# Substitutions in a minibinder against the sorting nexin-14 PX domain

The target is the PX domain of human sorting nexin-14.

Target sequence: PYVDFFEDPSSERKEKKERIPVFCIDVERNDRRAVGHEPEHWSVYRRYLEFYVLESKLTEFHGAFPDAQLPSKRIIGPKNYEFLKSKREEFQEYLQKLLQHPELSNSQLLADFLSPNGGET

Starting binder: NEELDYALDLAGEIVNSNMSDDEAINASLYVLMKFTEIMKNGTPEERAEVQRTDEKYADEYKELDKKMEKREKEERKRRRKRRRKRKRKRKRRH

The two are predicted to dock like this:
């Protein structure tokens, strides 16, 4: 999957204070290999801090894995226009490492994070 | 431009108020998004206002970033300590 940045679509209805930027994660699932079936593709939208909630939950339930850690949360100065681009890359690498990890790739927490309905909790 | 004025005020509020770390991070992302849009599509006057605000608060944001990073590293250390305690307790019982 890859991650892109845009405003939460629901914010068009709401007060300015509730506009929170989101990352778009395009997910591809290749479980269907039958002839004539294409891989499933879908998008989920996750906020910057939701990636850190995922990391925290994974660490709590599965233990810390040095190879699957996000850098510390950072506040963004107003001039750091490249921050979001670098974070897209960092988050993509993190998710790729989780998907390739022998223990974490099968975690229900990761599956829920990548599922269309998983962001509700 | 009311959206720009709001973003300019919020940029200052992030460093001058008692926001939680998560609130400040969310607010700073909104500010960055709006400032980026203005730098791409804004008038010369709007871009100049964004640049002045960037310069005005640059040092304060840098200091706040350091404080947040330090707090985050300390929290991760405390979590590792608690996990080691739980493992020792389980090992002792078995």
């Amino acid at each position: 999957p890859y991650v892109d940045f845009f405003e939460d679509p629901s914010s068009e209805r709401k007060e300015k204070k509730e506009r929170i930027p989101v990352f778009c994660i395009d997910v591809e699932r290749n479980d269907r290999r039958a002839v004539g079936h294409e891989p499933e593709h879908w998008s989920v939208y996750r906020r910057y801090l939701e990636f850190y909630v995922l990391e925290s939950k994974l660490t709590e339930f599965h233990g810390a894995f040095p190879d699957a850690q996000l850098p510390s949360k950072r506040i963004i100065g107003p001039k750091n226009y490249e921050f979001l681009k670098s974070k897209r890359e960092e988050f993509q690498e993190y998710l790729q490492k989780l998907l390739q990890h022998p223990e974490l790739s099968n975690s229900q927490l990761l599956a829920d994070f990548l599922s269309p309905n998983g962001g509700e909790t | 431009n009311e959206e720009l004025d709001y973003a300019l005020d919020l940029a200052g509020e992030i460093v001058n108020s008692n926001m939680s770390d998560d609130e400040a991070i969310n607010a700073s992302l909104y500010v960055l998004m709006k400032f980026t849009e203005i730098m791409k599509n804004g008038t010369p006057e709007e871009r100049a206002e964004v640049q002045r605000t960037d310069e005005k608060y640059a040092d304060e944001y840098k200091e706040l970033d350091k404080k947040m990073e330090k707090r985050e590293k300390e929290e991760r250390k405390r979590r590792r300590k608690r996990r080691r305690k739980r493992k020792r307790k389980r090992k002792r019982r078995h």

All structures and binding effects here are computed rather than measured, and may be mistaken.

## Trial 1: Glycine in place of Ser17, alanine in place of Arg83

In the starting binder, the first reference, loop residue Ser17 makes no lasting contact. Arg83, in helix 3, hydrogen-bonds to the backbone of target Thr59 and touches Gly63.

If both substitutions were made, binding would probably be untouched, so the reference stays. Neither new residue holds onto the target, suggesting that the arginine's contacts are dispensable.

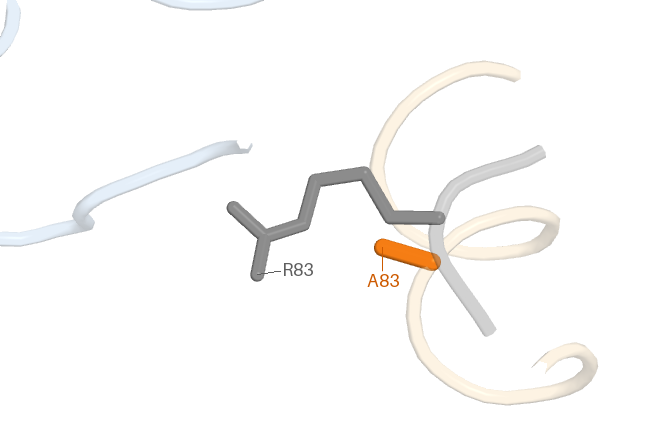
Alanine (orange) in place of Arg83 (gray), with the old binder overlaid on the new pose and no target residue (blue in close-ups) near enough to draw. Throughout, dashed lines are the polar contacts of just the one model drawn; the discussion ignores those that don't recur across predictions.

## Trial 2: Isoleucine in place of Asp22

Binder Asp22, in helix 2, rests against target Leu49 and forms a salt bridge with Lys73.

Note that this substitution is expected to leave the complex unchanged, and it is not kept. Isoleucine retains the Leu49 contact, and hydrophobic packing may offset the lost charge pair.

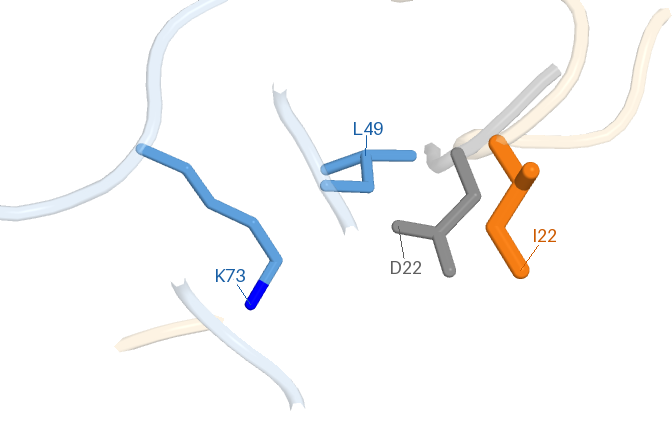
Isoleucine in place of Asp22, with target Leu49 and Lys73.

## Trial 3: Leucine in place of Phe35, glutamine in place of Asp65

Binder Phe35, in helix 2, lies against target Pro78. Binder Asp65, in helix 3, pairs with target Arg74 and hydrogen-bonds to the Ile75 backbone.

The interface after these substitutions is plausibly less stable, and both are dropped. No reliable pose emerges. Losing either the ring against proline or the charge beside arginine could be responsible.

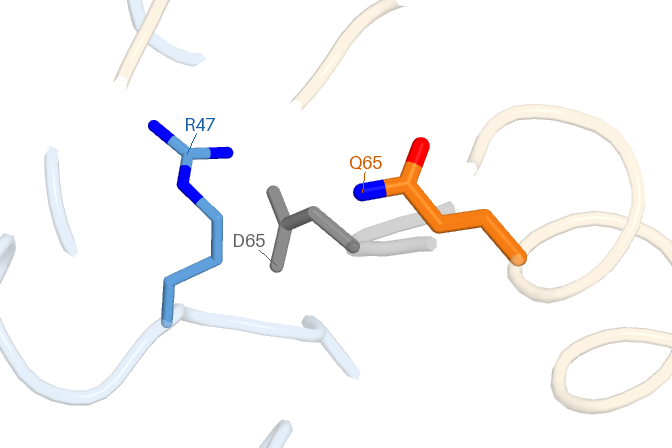
Glutamine in place of Asp65, with target Arg47 and the old binder overlaid on the new pose.

## Trial 4: Threonine in place of Leu32, tryptophan in place of Tyr61

Binder Leu32, in helix 2, sits among target Ile76, Asn80, Tyr81, Phe83 and Leu84. Binder Tyr61, in helix 3, covers the target loop from Ile75 to Pro78.

With both substitutions, binding would probably be unaffected, and the reference stands. Tryptophan covers the same stretch, while threonine hydrogen-bonds to the backbone of target Ile76 and Gly77, perhaps compensating for lost packing.

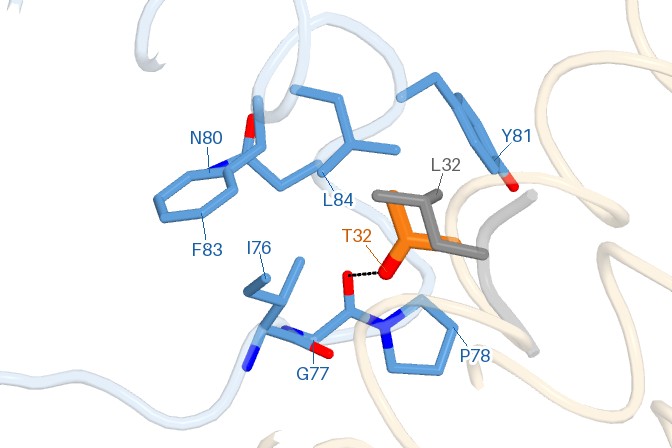
Threonine in place of Leu32, with target residues including Ile76, Gly77 and Tyr81.

## Trial 5: Serine in place of Thr36, alanine in place of Arg83

Binder Thr36, in helix 2, only grazes target Tyr81, while binder Arg83 meets target Thr59 and Gly63.

This pair is expected to strengthen the complex, and it enters the reference. Serine settles against Tyr81, alanine touches target Glu60, and binder Glu3 gains a salt bridge to target Arg19. Since the alanine brought no gain in trial 1, the smaller serine is the likelier contributor, though neither is tested alone.

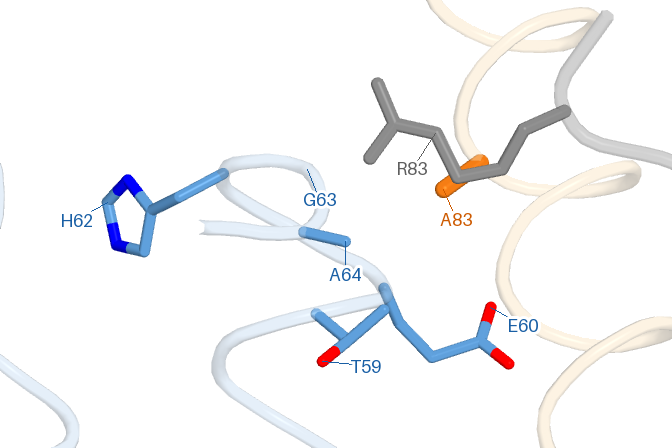
Alanine in place of Arg83, with target Thr59, Glu60, His62, Gly63 and Ala64.

## Trial 6: Tryptophan in place of Asn26, aspartate in place of Tyr30, asparagine in place of Ala83

In binder helix 2, Asn26 touches target Ile20 and Tyr30 touches target Arg19. Binder Ala83 meets target Glu60.

The resulting interface is plausibly less stable, so the reference stays. Tryptophan reaches target Ile20, Arg47 and Leu49, but aspartate merely brushes Lys16 and asparagine has no steady partner. Lost packing may outweigh what the larger ring adds.

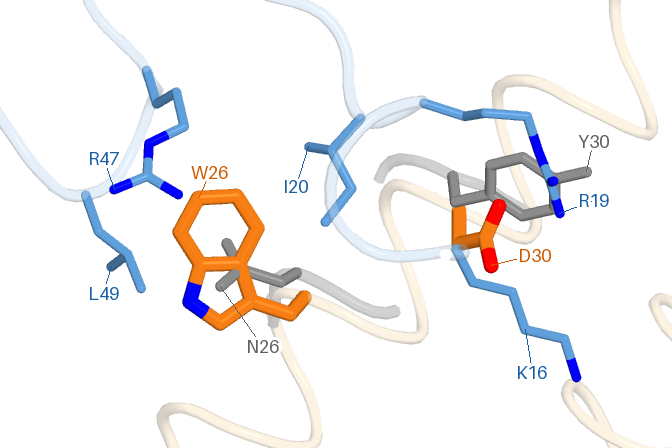
Tryptophan in place of Asn26 and aspartate in place of Tyr30, with target Lys16, Arg19, Ile20, Arg47 and Leu49.

## Trial 7: Alanine in place of Asp54

Binder Asp54, in helix 3, leans on target Pro78 and Lys79.

If this substitution were made, binding would probably stay the same, so aspartate remains. Alanine touches the same residues, suggesting that this reference can manage without the carboxylate.

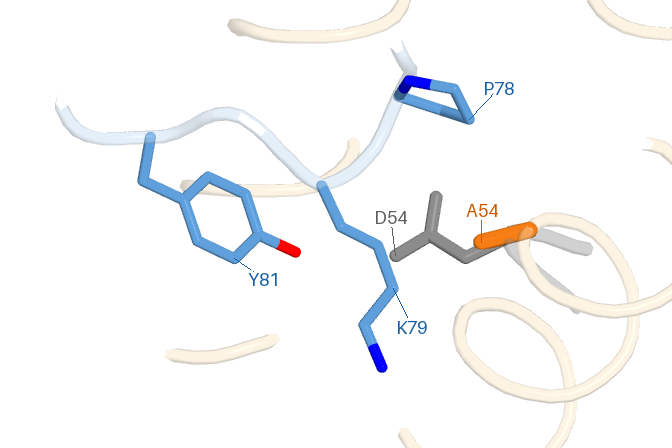
Alanine in place of Asp54, with target Pro78, Lys79 and Tyr81.

## Trial 8: Valine in place of Met68, isoleucine in place of Glu69

In binder helix 3, Met68 contacts target Ile75, while Glu69 has no regular partner.

These substitutions are expected to weaken the complex and are set aside. The binder adopts a different pose, with valine on target Ser10 and isoleucine on Tyr45. Adjacent beta-branched residues may strain the helix, or the added hydrophobic surface may favor another placement.

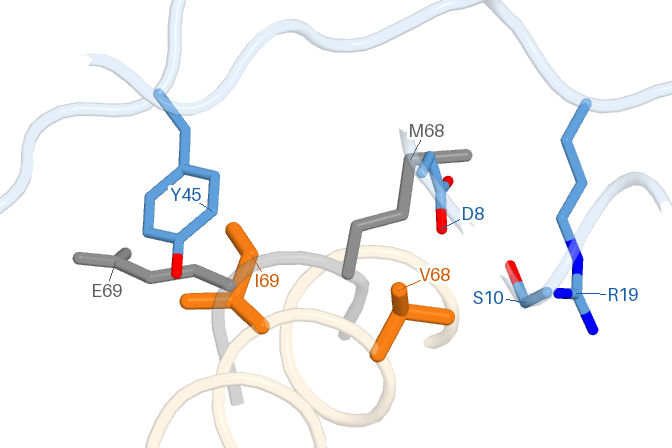
Valine in place of Met68 and isoleucine in place of Glu69, with target Asp8, Ser10, Arg19 and Tyr45 and the old binder overlaid on the new pose.

## Trial 9: Glutamine in place of Tyr6

Binder Tyr6, in helix 1, scarcely reaches target Lys16.

The interface afterward is plausibly as stable as before, and tyrosine stays. Glutamine makes no persistent contact, but there was apparently little to lose.

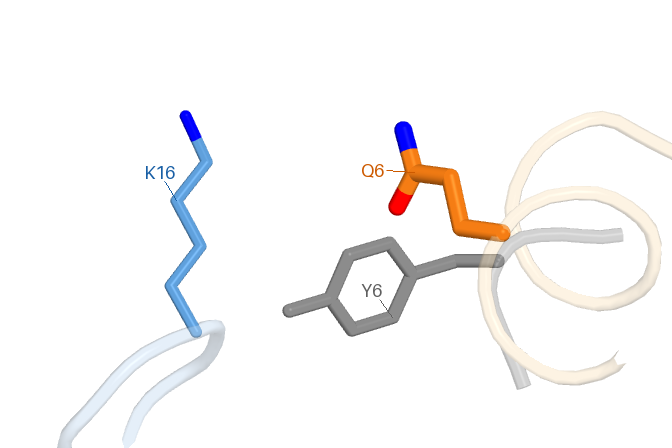
Glutamine in place of Tyr6, with target Lys16.

## Trial 10: Glutamine in place of Glu3

Binder Glu3, in helix 1, forms a salt bridge with target Arg19.

With glutamine here, binding would probably be untouched, and the reference holds. The neutral amide only skims Arg19. The bridge may matter little, or a new one between binder Lys34 and target Glu12 may compensate.

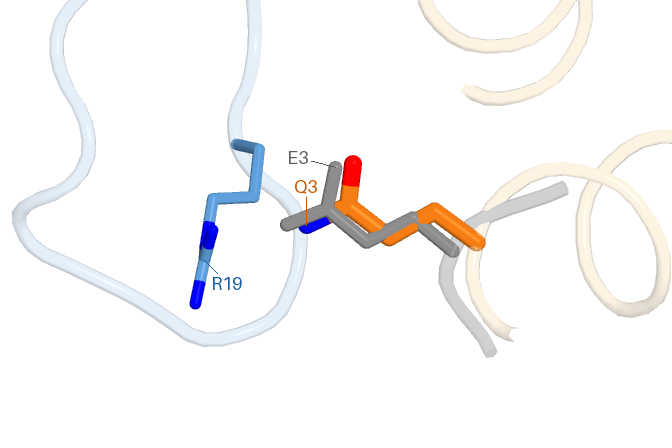
Glutamine in place of Glu3, with target Arg19.

## Trial 11: Lysine in place of Glu3, aspartate in place of Tyr61

Binder Glu3 pairs with target Arg19, and binder Tyr61 lies across target Ile75, Gly77 and Pro78.

Note that this pair is expected to weaken the complex, so neither is kept. Lysine puts positive charge near Arg19, and aspartate reaches only Gly77. Repulsion and lost aromatic packing could both contribute.

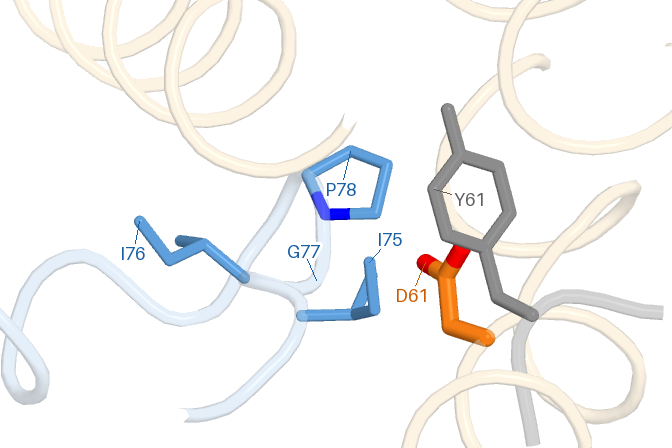
Aspartate in place of Tyr61, with target Ile75, Ile76, Gly77 and Pro78.

## Trial 12: Serine in place of Lys34, tyrosine in place of Lys87

Binder Lys34, in helix 2, sits near the similarly charged target Arg19. Binder Lys87, in a loop, grazes target His62.

The interface after these substitutions is plausibly slightly more stable, and both join the reference. Neither new residue makes a lasting contact, so relief of charge repulsion may explain the small gain.

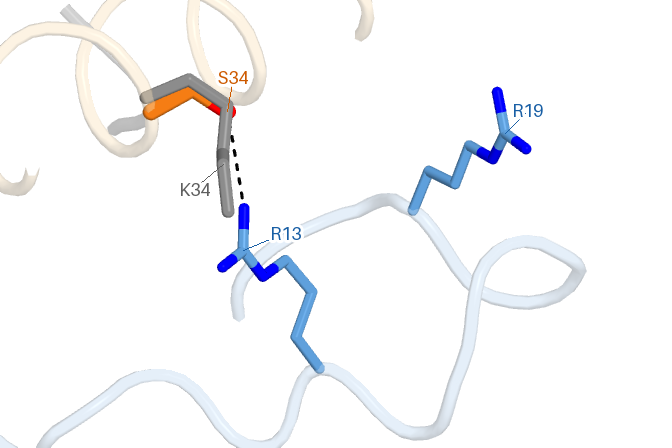
Serine in place of Lys34, with target Arg13 and Arg19.

## Trial 13: Alanine in place of Asp54

In the current reference, binder Asp54 touches target Lys79 and hydrogen-bonds to its backbone.

If this substitution were made now, binding would probably be severely compromised, so aspartate stays. No dependable pose is found. The backbone bond, absent from the reference in trial 7, may matter here. However, trials 1, 2 and 4 lose it without penalty, so contacts do not fully explain the difference.

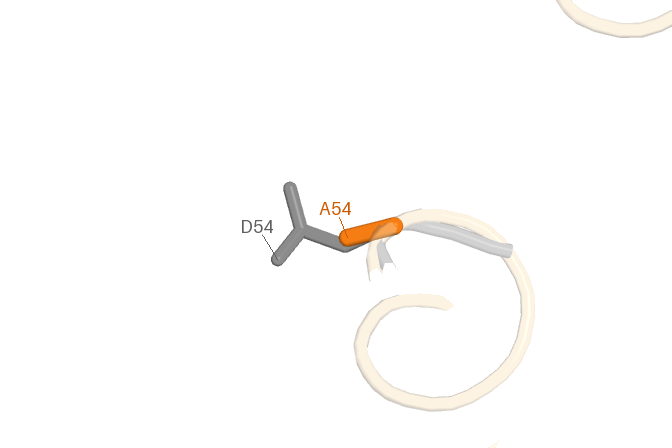
Alanine in place of Asp54, with the old binder overlaid on the new pose and no target residue near enough to draw.

## Trial 14: Valine in place of Met68, aspartate in place of Glu72, isoleucine in place of Arg79

Along binder helix 3, Met68 touches target Ile75, Glu72 meets target Ser72 and pairs with Lys73, and Arg79 meets target Ser56 and pairs with Glu55.

Together these substitutions are expected to strengthen the complex, and all are carried forward. On the target, valine stays against Ile75, aspartate hydrogen-bonds to the Lys73 backbone, and isoleucine rests on Thr59 and Glu60. Shorter side chains may seat the helix better, though none can be credited alone. Valine's presence here suggests that it was not solely responsible in trial 8.

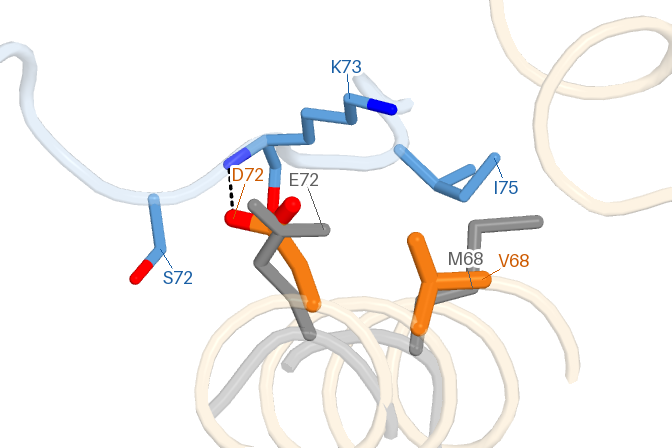
Aspartate in place of Glu72 and valine in place of Met68, with target Ser72, Lys73 and Ile75.

## Trial 15: Lysine in place of Arg86

Binder Arg86, in helix 3, makes only glancing contact with target Glu60.

The interface after this substitution is plausibly more stable, and lysine is kept. It touches Glu60 just as lightly, so local contacts do not explain the gain. Elsewhere, binder Ser36 gains a hydrogen bond to target Tyr81.

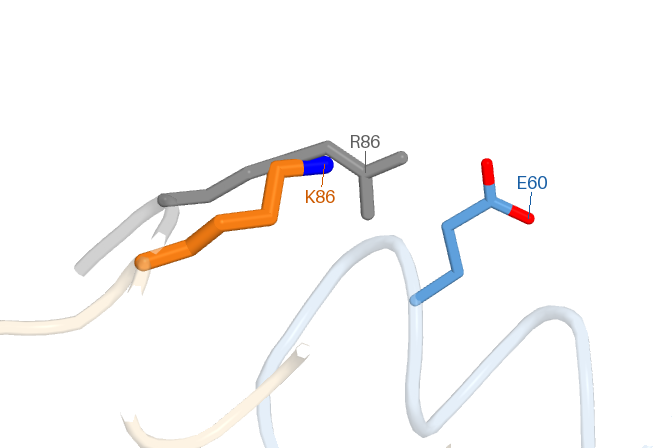
Lysine in place of Arg86, with target Glu60.

## What the predictions favor

The best design carries Ser34, Ser36, Val68, Asp72, Ile79, Ala83, Lys86 and Tyr87. It is predicted to bind far better than the start, with moderate confidence in its modelled interface.

Final binder: NEELDYALDLAGEIVNSNMSDDEAINASLYVLMSFSEIMKNGTPEERAEVQRTDEKYADEYKELDKKVEKRDKEERKRIRKRARKKYRKRKRRH

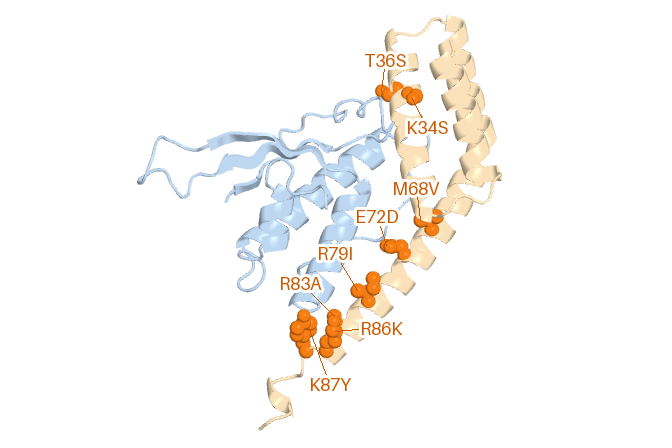
The final complex, with the target pale blue, the binder pale orange and substituted side chains as orange spheres.

The modelled interface centers on the target loop from Ser72 to Asn80. Its Ile75 and Pro78 suit nonpolar binder side chains at 32, 64 and 68 and aromatic rings at 35 and 61, although threonine at 32 is tolerated alongside tryptophan at 61. Its basic residues and exposed backbone suit aspartates at binder positions 54, 65 and 72.

Around this core, the predictions favor hydrophobic binder Ile25 and Leu29 against target Tyr48, an aromatic residue at 30 beside target Arg19, and a small hydroxyl side chain at 36 beside target Tyr81.

They disfavor designs that place positive charge near target Arg19, exchange the binder's rings at 30 or 61 for aspartate, or pair valine at 68 with isoleucine at 69. Most of these preferences are inferred from combined substitutions, and binder Asp54 shows that a substitution tolerated in one reference can be costly in another.